Researcher: The target is a 4'-phosphopantetheinyl transferase from Nocardioides, or possibly one domain of it.

Target sequence: MEREQLRALADAVFREEVGAVVVARLCPRCASGGHGRPVVRVASGRAPAVSVSYAPGLIAVAWSHEGPVGVDVEAAGPPVDGIDRREWTEVEAAFKAGGAVPLSALALPPAYVGTLAGGDDAQWRIAGPGAEPS

Starting minibinder: DTIKYTADGETYTLELKGEIGIPENVHRLLNENTGEYYPAQAFYFEESNTLDILVAFDKEEEEGPITIYTIDASDV

All the structures and effects we discuss are computed predictions of the binding interface, not measurements.

What does Pro65→Asp do in the binder?

Modeller: Predicted binding is essentially unchanged. This loop proline only grazes the target's Arg37, whereas aspartate forms a salt bridge with it. However, the binder's Glu62 loses its hydrogen bond to the target's His35, which may cancel the gain. The starting design remains the incumbent, our best so far.

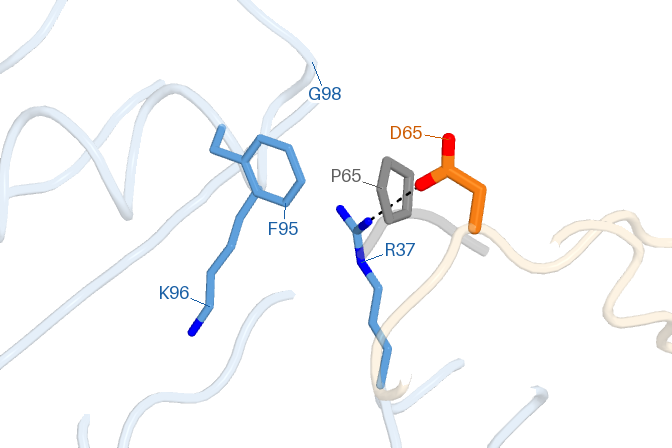
Pro65→Asp near Arg37, Phe95 and Lys96, with the old side chain gray, the new one orange and target residues blue. Throughout, dashed lines are the polar contacts of just the one model drawn; the description keeps to bonds found in a majority of the models.

Researcher: And Glu63→Tyr, in the same loop?

Modeller: The modelled interface is about as good as before. Glutamate makes only glancing contact with the target's Arg37 and Lys96. Tyrosine rests against Gly36 and Arg37, and its backbone hydrogen-bonds to Arg37. The added contact brings no clear benefit, so the mutation is dropped.

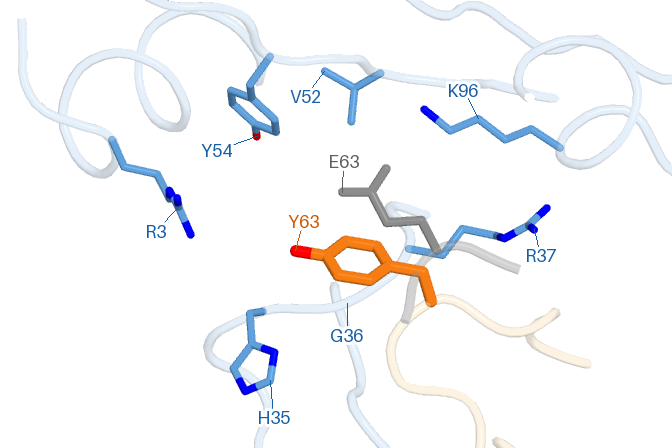
Glu63→Tyr with the target's His35, Gly36, Arg37 and Lys96.

Researcher: What about Glu24→Trp?

Modeller: It is predicted to strengthen binding, and this variant becomes the incumbent. Neither side chain touches the target steadily, so the effect seems indirect. The neighbouring Pro23 now lies against the target's Gly33, with a hydrogen bond between their backbones. The binder's Gln41 moves its hydrogen bond from the backbone of the target's Arg25 to that of Ala31, while binder Val26 leaves target Leu26 and Ser32. Tryptophan may favor a loop shape that fits this part of the target better.

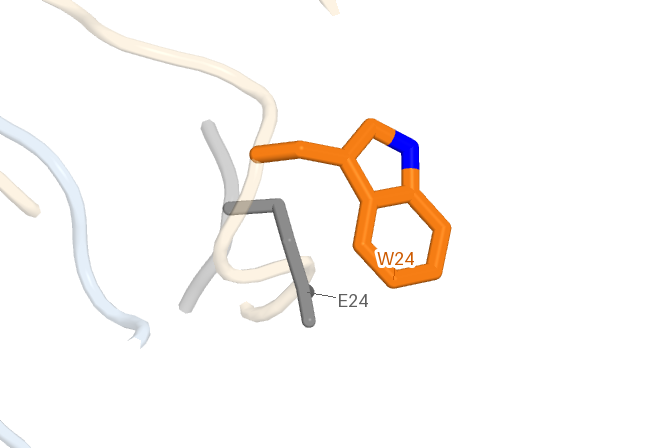
Glu24→Trp, with no target residue close enough to be drawn.

Researcher: How does Glu61→Arg fare on top of that?

Modeller: The modelled interface improves, so Arg61 is carried forward. Both residues lie against Phe95 in a target helix, but arginine also forms a salt bridge with nearby Glu92. Reversing the charge probably suits that acidic neighbour enough to outweigh the loss of a backbone hydrogen bond from the binder's Gly64 to the target's Arg37.

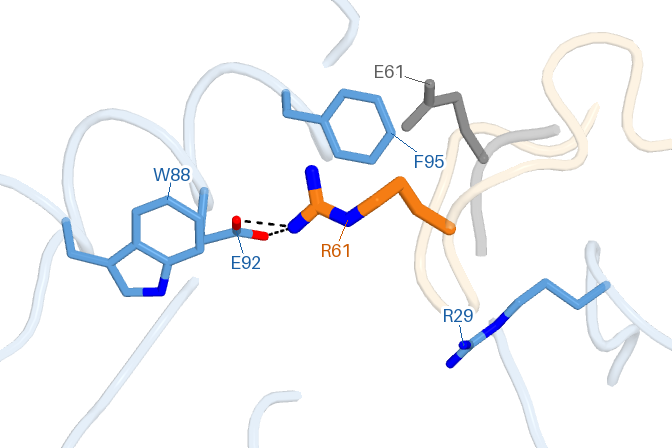
Glu61→Arg beside the target's Arg29, Trp88, Glu92 and Phe95.

Researcher: What happens with Ile22→Thr, Glu63→Asp and Ser74→Asp together?

Modeller: The combination is predicted to strengthen binding, and all three join the incumbent. Binder positions 22 and 74 have no steady target contact before or after. Asp63 keeps the glutamate's backbone hydrogen bond to the target's Arg37 and its contact with Lys96, though it sits near the like-charged Glu92. Elsewhere, binder Phe43 gains contact with target Arg41, and binder Glu62 with target Arg29. No single mutation can take the credit.

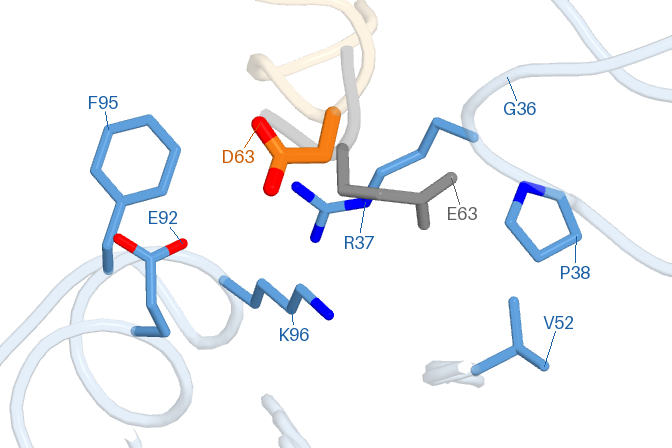
Glu63→Asp among the target's Arg37, Glu92, Phe95 and Lys96.

Researcher: And Pro23→Tyr with Val26→Trp?

Modeller: The modelled interface deteriorates sharply, and the pair is set aside. Tyr23 preserves the proline's contact and backbone hydrogen bond with the target's Gly33, and also reaches Gly34. Trp26 touches the target's Ala31, as valine does. The binder's Gln41 loses contact with target Ser32, but that hardly explains so large a drop.

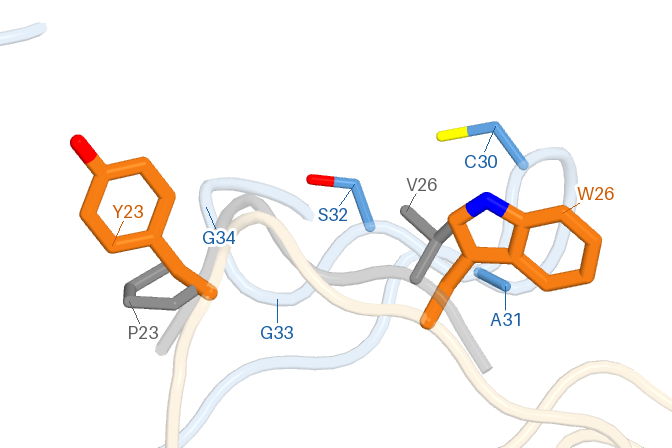
Pro23→Tyr and Val26→Trp along the target loop from Cys30 to Gly34.

Researcher: What if Pro23→Tyr is paired with Gln41→Pro?

Modeller: That is predicted to weaken binding greatly, so neither is kept. Gln41, on a binder strand, touches the target's Leu26, Ser32 and Gly33 and hydrogen-bonds to the Ala31 backbone. Proline, which cannot donate a hydrogen bond and suits strands poorly, retains only Leu26. Tyr23 leaves Gly33 for the target's Val22, and the binder's Asp63 loses its bond to target Arg37. Letting go of the target loop is a plausible cause, though either mutation could be responsible.

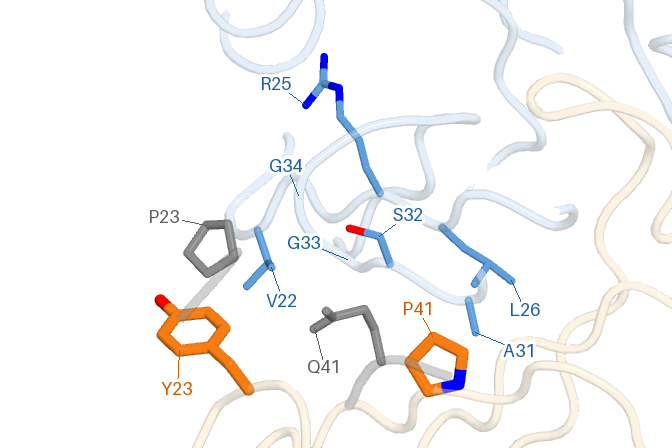
Gln41→Pro and Pro23→Tyr with the target's Val22, Leu26 and Ala31 to Gly34.

Researcher: What does Val26→Trp do alone?

Modeller: By itself it makes the modelled interface much worse, so the incumbent stands. Tryptophan still meets only the target's Ala31. Binder Pro65 gains contact with target Phe95, but binder Gln41 again loses Ser32. The large ring may disturb the fit against the target loop, and it could account for the earlier drop when paired with Tyr23.

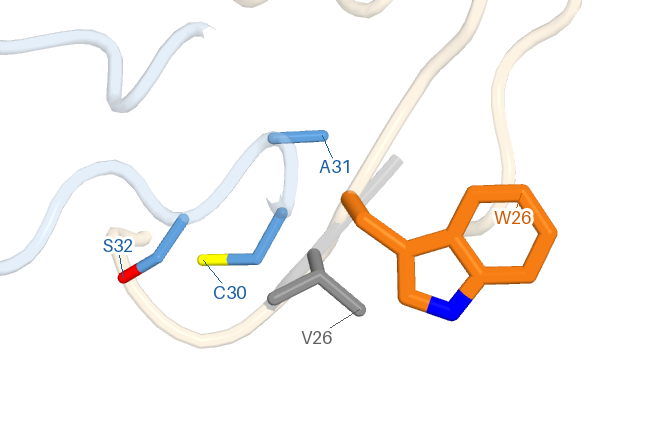
Val26→Trp next to the target's Cys30, Ala31 and Ser32.

Researcher: How about Val26→Ala with Glu47→Phe?

Modeller: Binding is predicted to strengthen, making this the new incumbent. Alanine keeps the contact with the target's Ala31 using less bulk. At loop position 47, glutamate barely reaches the target's Val21 and Ala43, whereas phenylalanine settles against both. Covering those nonpolar side chains with a hydrophobic ring makes chemical sense, but the two mutations' contributions cannot be separated.

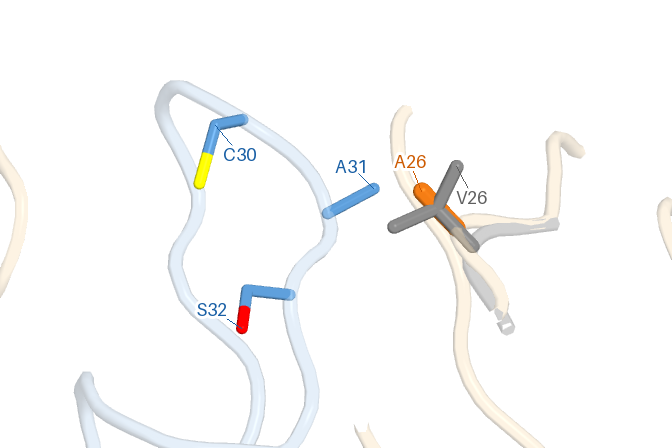
Val26→Ala next to the target's Cys30, Ala31 and Ser32.

Researcher: What is the effect of Phe45→Glu?

Modeller: A large deterioration in the modelled interface, so Phe45 stays. From its binder strand, the ring covers the target's Val21, Val22 and Arg41. Glutamate keeps touching Arg41 and forms a salt bridge with it, but abandons both valines. Hydrophobic cover apparently matters more here than another charge pair, especially as the binder's Asp52 already pairs with that arginine.

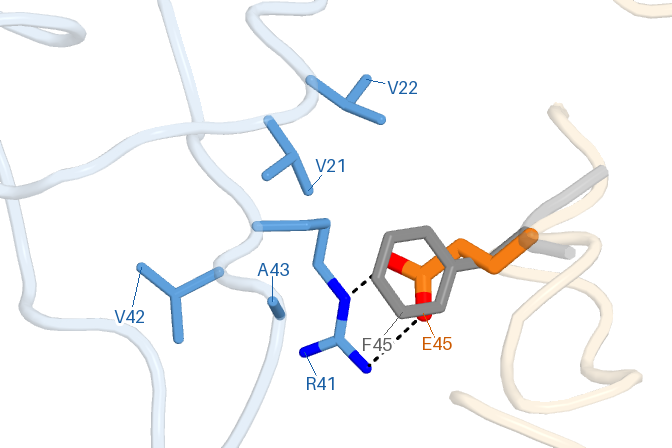
Phe45→Glu facing the target's Val21, Val22 and Arg41.

Researcher: And Gln41→Arg in the binder?

Modeller: Predicted binding weakens substantially, and the glutamine is retained. Arginine still touches the target's Leu26 and Gly33, but loses Ser32 and hydrogen-bonds to the backbone of Arg25 instead of Ala31. The binder's Pro23 also loses its contact and hydrogen bond with Gly33. The longer side chain seems to undo the arrangement that appeared with Trp24, and new hydrogen bonds from binder Ser48 and Thr50 to target Arg41 do not compensate.

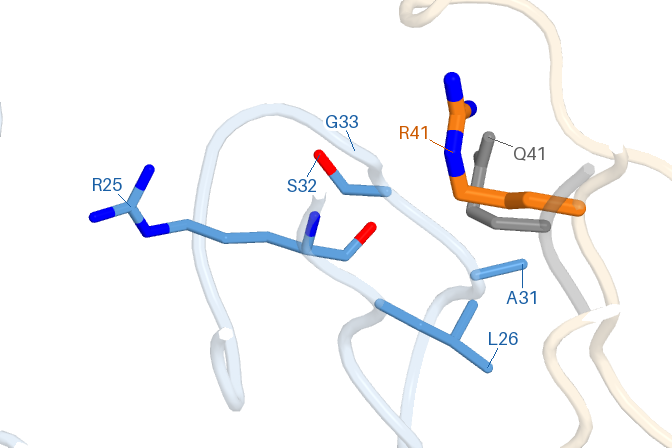
Gln41→Arg with the target's Arg25, Leu26, Ala31, Ser32 and Gly33.

Researcher: What about Arg61→Asp?

Modeller: It is predicted to weaken binding, so Arg61 stays. Aspartate still touches the target's Phe95, but the salt bridge to Glu92 disappears. The binder's Gly64 regains its backbone hydrogen bond to target Arg37, while binder Asp63 and Ile66 lose contact with target Lys96 and Pro28, respectively. Both acidic residues at position 61 fare worse than arginine, which suggests that positive charge helps here.

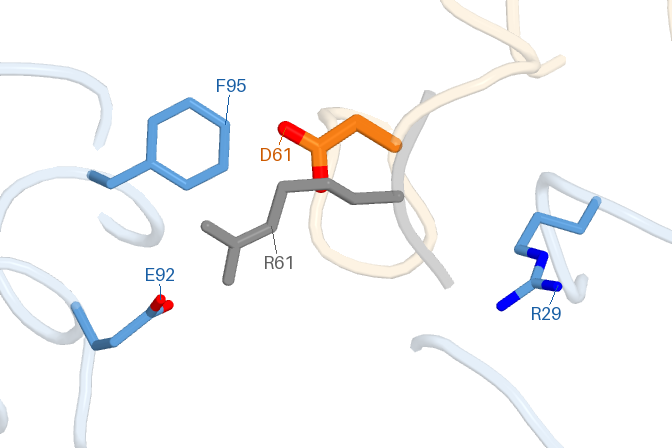
Arg61→Asp beside the target's Arg29, Glu92 and Phe95.

Researcher: How do Phe43→Leu, Ser48→Pro and Pro65→Asp behave together?

Modeller: The modelled interface deteriorates badly, with no reliable placement of the binder, and the variant is discarded. In the incumbent, Phe43 lies across the target's Val22, Ala24 and Arg41, while Ser48 and Pro65 only skim the surface. Asp65 alone is neutral in the starting design, so suspicion falls on losing the ring or constraining the loop at position 48, but neither is isolated.

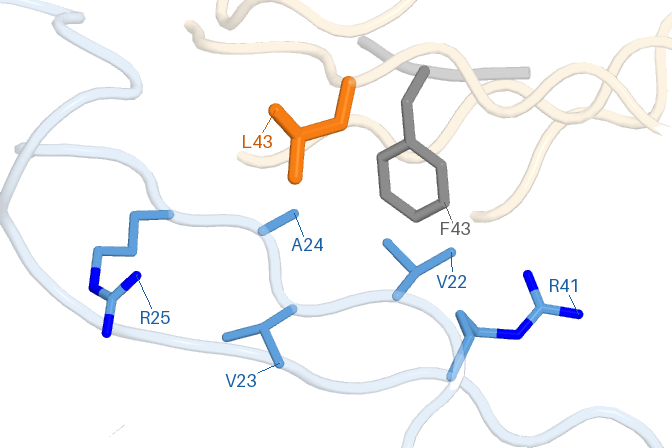
Phe43→Leu, laid onto the earlier design's pose, near the target's Val22, Ala24 and Arg41.

Researcher: And Pro23→Val with Gly64→Pro?

Modeller: This pair is predicted to weaken binding markedly and is not adopted. Val23 keeps the interactions with the target's Gly33 and adds Gly34. Pro64 touches the target's Pro28 and makes a backbone hydrogen bond to Arg37, where glycine has only faint contacts. However, binder Phe43 loses target Val22 and Arg41, and binder Phe47 loses target Val21. Altered loop shapes may pull those rings out of place.

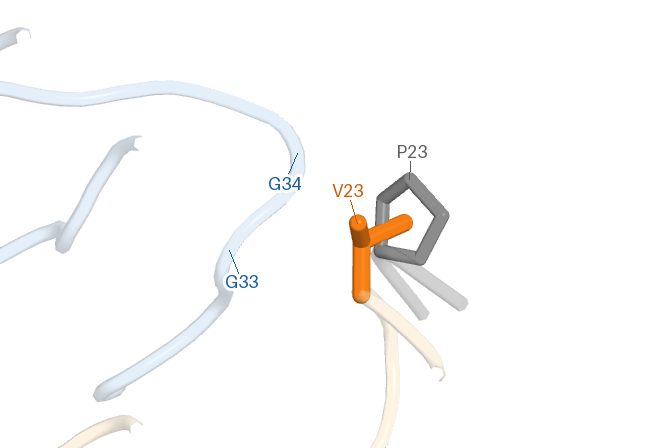
Pro23→Val against the target's Gly33 and Gly34.

Researcher: What comes of Pro23→Arg, Ala26→Val and Arg61→Met?

Modeller: A much poorer modelled interface, which leaves the incumbent in place. Arg23 touches the target's Gly33 and Gly34 but lacks the backbone hydrogen bond. Val26 contacts target Ala31 as alanine does. Met61 stays against the target's Phe95 but cannot form a salt bridge with Glu92. The lost polar interactions may both contribute.

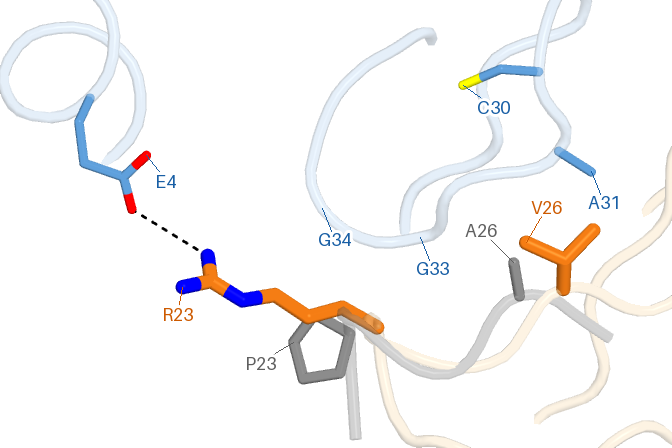
Pro23→Arg and Ala26→Val near the target's Cys30, Ala31, Gly33 and Gly34.

Researcher: What about Leu54→Val, Arg61→Lys and Glu62→Tyr?

Modeller: Predicted binding becomes far weaker, and with no trustworthy pose there are no new contacts to read. In the incumbent, Leu54 reaches from a binder strand to the target's Ala24, Leu26 and Val39, which the shorter valine might fail to cover. Glu62 touches the target's Cys27 and hydrogen-bonds to His35. Lysine keeps the charge of Arg61, though not its shape. The cause is unresolved, and none is carried forward.

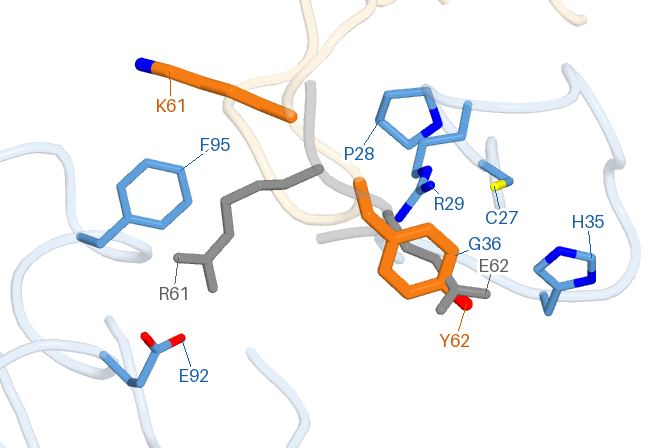
Glu62→Tyr and Arg61→Lys, laid onto the earlier design's pose, with the target's Cys27, His35, Glu92 and Phe95.

Researcher: How does Ala26→Met with Lys59→Val turn out?

Modeller: The modelled interface deteriorates steeply, so both are dropped. Methionine adds the target's Ser32 to the Ala31 contact, and Val59 rests on target Pro28, which lysine only brushes. Meanwhile the binder's Phe47 loses target Val21. Bulk at position 26 may again be unwelcome, although the contacts do not settle it.

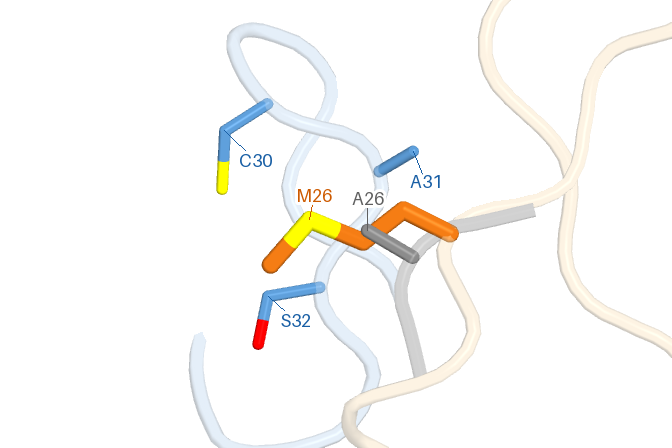
Ala26→Met next to the target's Cys30, Ala31 and Ser32.

Researcher: And Ala26→Val, Phe45→Tyr and Phe47→Ser?

Modeller: Together they are predicted to weaken binding considerably, and the incumbent holds. Val26 keeps the contact with target Ala31. Tyr45 retains the target's Val22 and Arg41 but loses Val21, and Ser47 holds neither Val21 nor Ala43. The binder's Phe43 also slips off Val22 and Arg41. Uncovering this largely hydrophobic patch is the likeliest explanation.

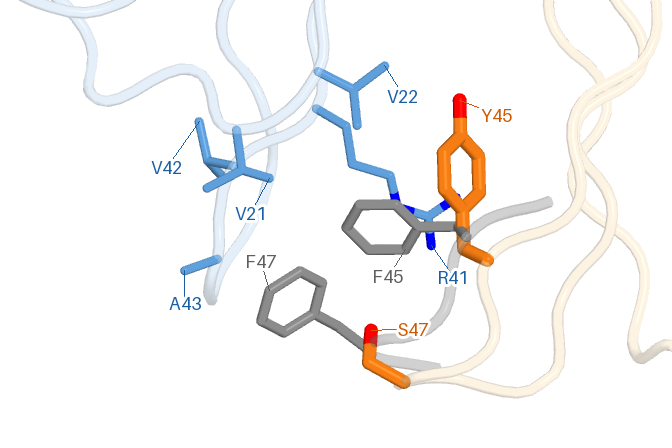
Phe45→Tyr and Phe47→Ser facing the target's Val21, Val22, Arg41 and Ala43.

Researcher: What do Phe47→Leu, Ser48→Glu and Glu60→Leu do?

Modeller: The modelled interface deteriorates severely, and the binder's position becomes uncertain, so these are not kept. The variant replaces the ring covering the target's Val21 and Ala43, along with Ser48 and Glu60, which scarcely touch target Arg41 and Arg29, respectively. Leucine may be a poor substitute for that ring, but without a dependable pose this is conjecture.

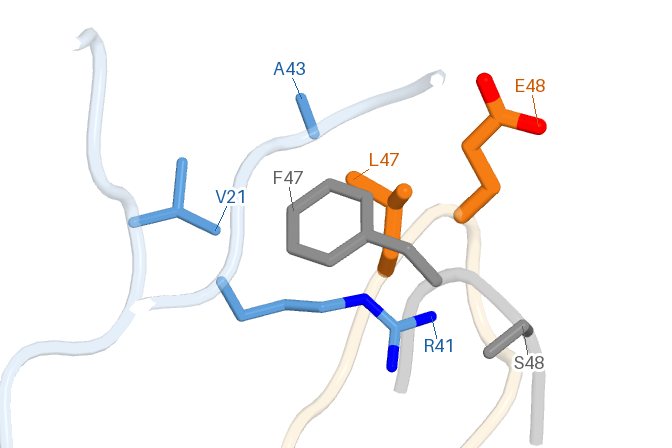
Phe47→Leu and Ser48→Glu, laid onto the earlier design's pose, near the target's Val21, Arg41 and Ala43.

Researcher: Which design is best overall?

Modeller: The incumbent carrying Ile22→Thr, Glu24→Trp, Val26→Ala, Glu47→Phe, Glu61→Arg, Glu63→Asp and Ser74→Asp. Its interface is confidently modelled, and it is predicted to bind far more strongly than the starting design.

Its sequence is: DTIKYTADGETYTLELKGEIGTPWNAHRLLNENTGEYYPAQAFYFEFSNTLDILVAFDKEREDGPITIYTIDADDV

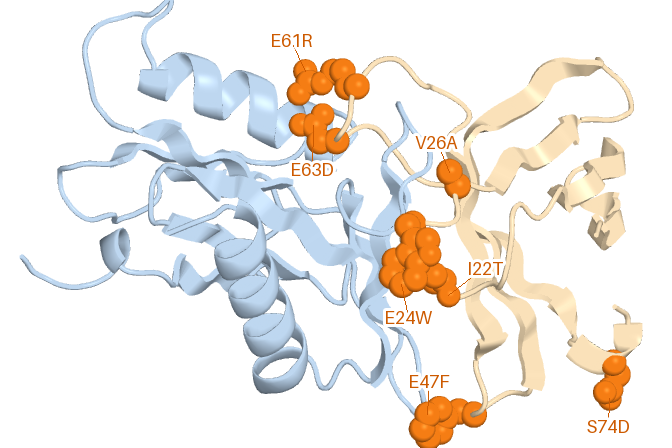
The whole final complex, with the target pale blue, the binder pale orange and side chains that differ from the start as orange spheres.

Researcher: What does this target want from a binder?

Modeller: The predictions favor hydrophobic cover over the target's strands. The binder's Phe43, Phe45 and Phe47 span target Val21, Val22, Ala24 and Ala43, while binder Leu54, Ile66 and Ile68 cover target Leu26 and Val39 between them. Of these, only Phe45 is changed in isolation.

Along the target loop from Ala31 to Gly33, they favor backbone hydrogen bonds from binder Gln41 and Pro23, with a small side chain at binder position 26. Trp24 seems to support this arrangement indirectly. Pro23 appears worth keeping, though it is only ever replaced alongside other mutations.

Among polar side chains, they favor Arg61 facing the target's Glu92 and Phe95, and the best design retains Asp52 against target Arg41 and Glu62 against target His35.

They argue against tryptophan at binder position 26, arginine at 41, an acidic residue at 61, and trading the ring at 45 for a salt bridge. An added contact is not enough for stronger predicted binding, particularly when the hydrophobic cover or the hold on the target loop suffers.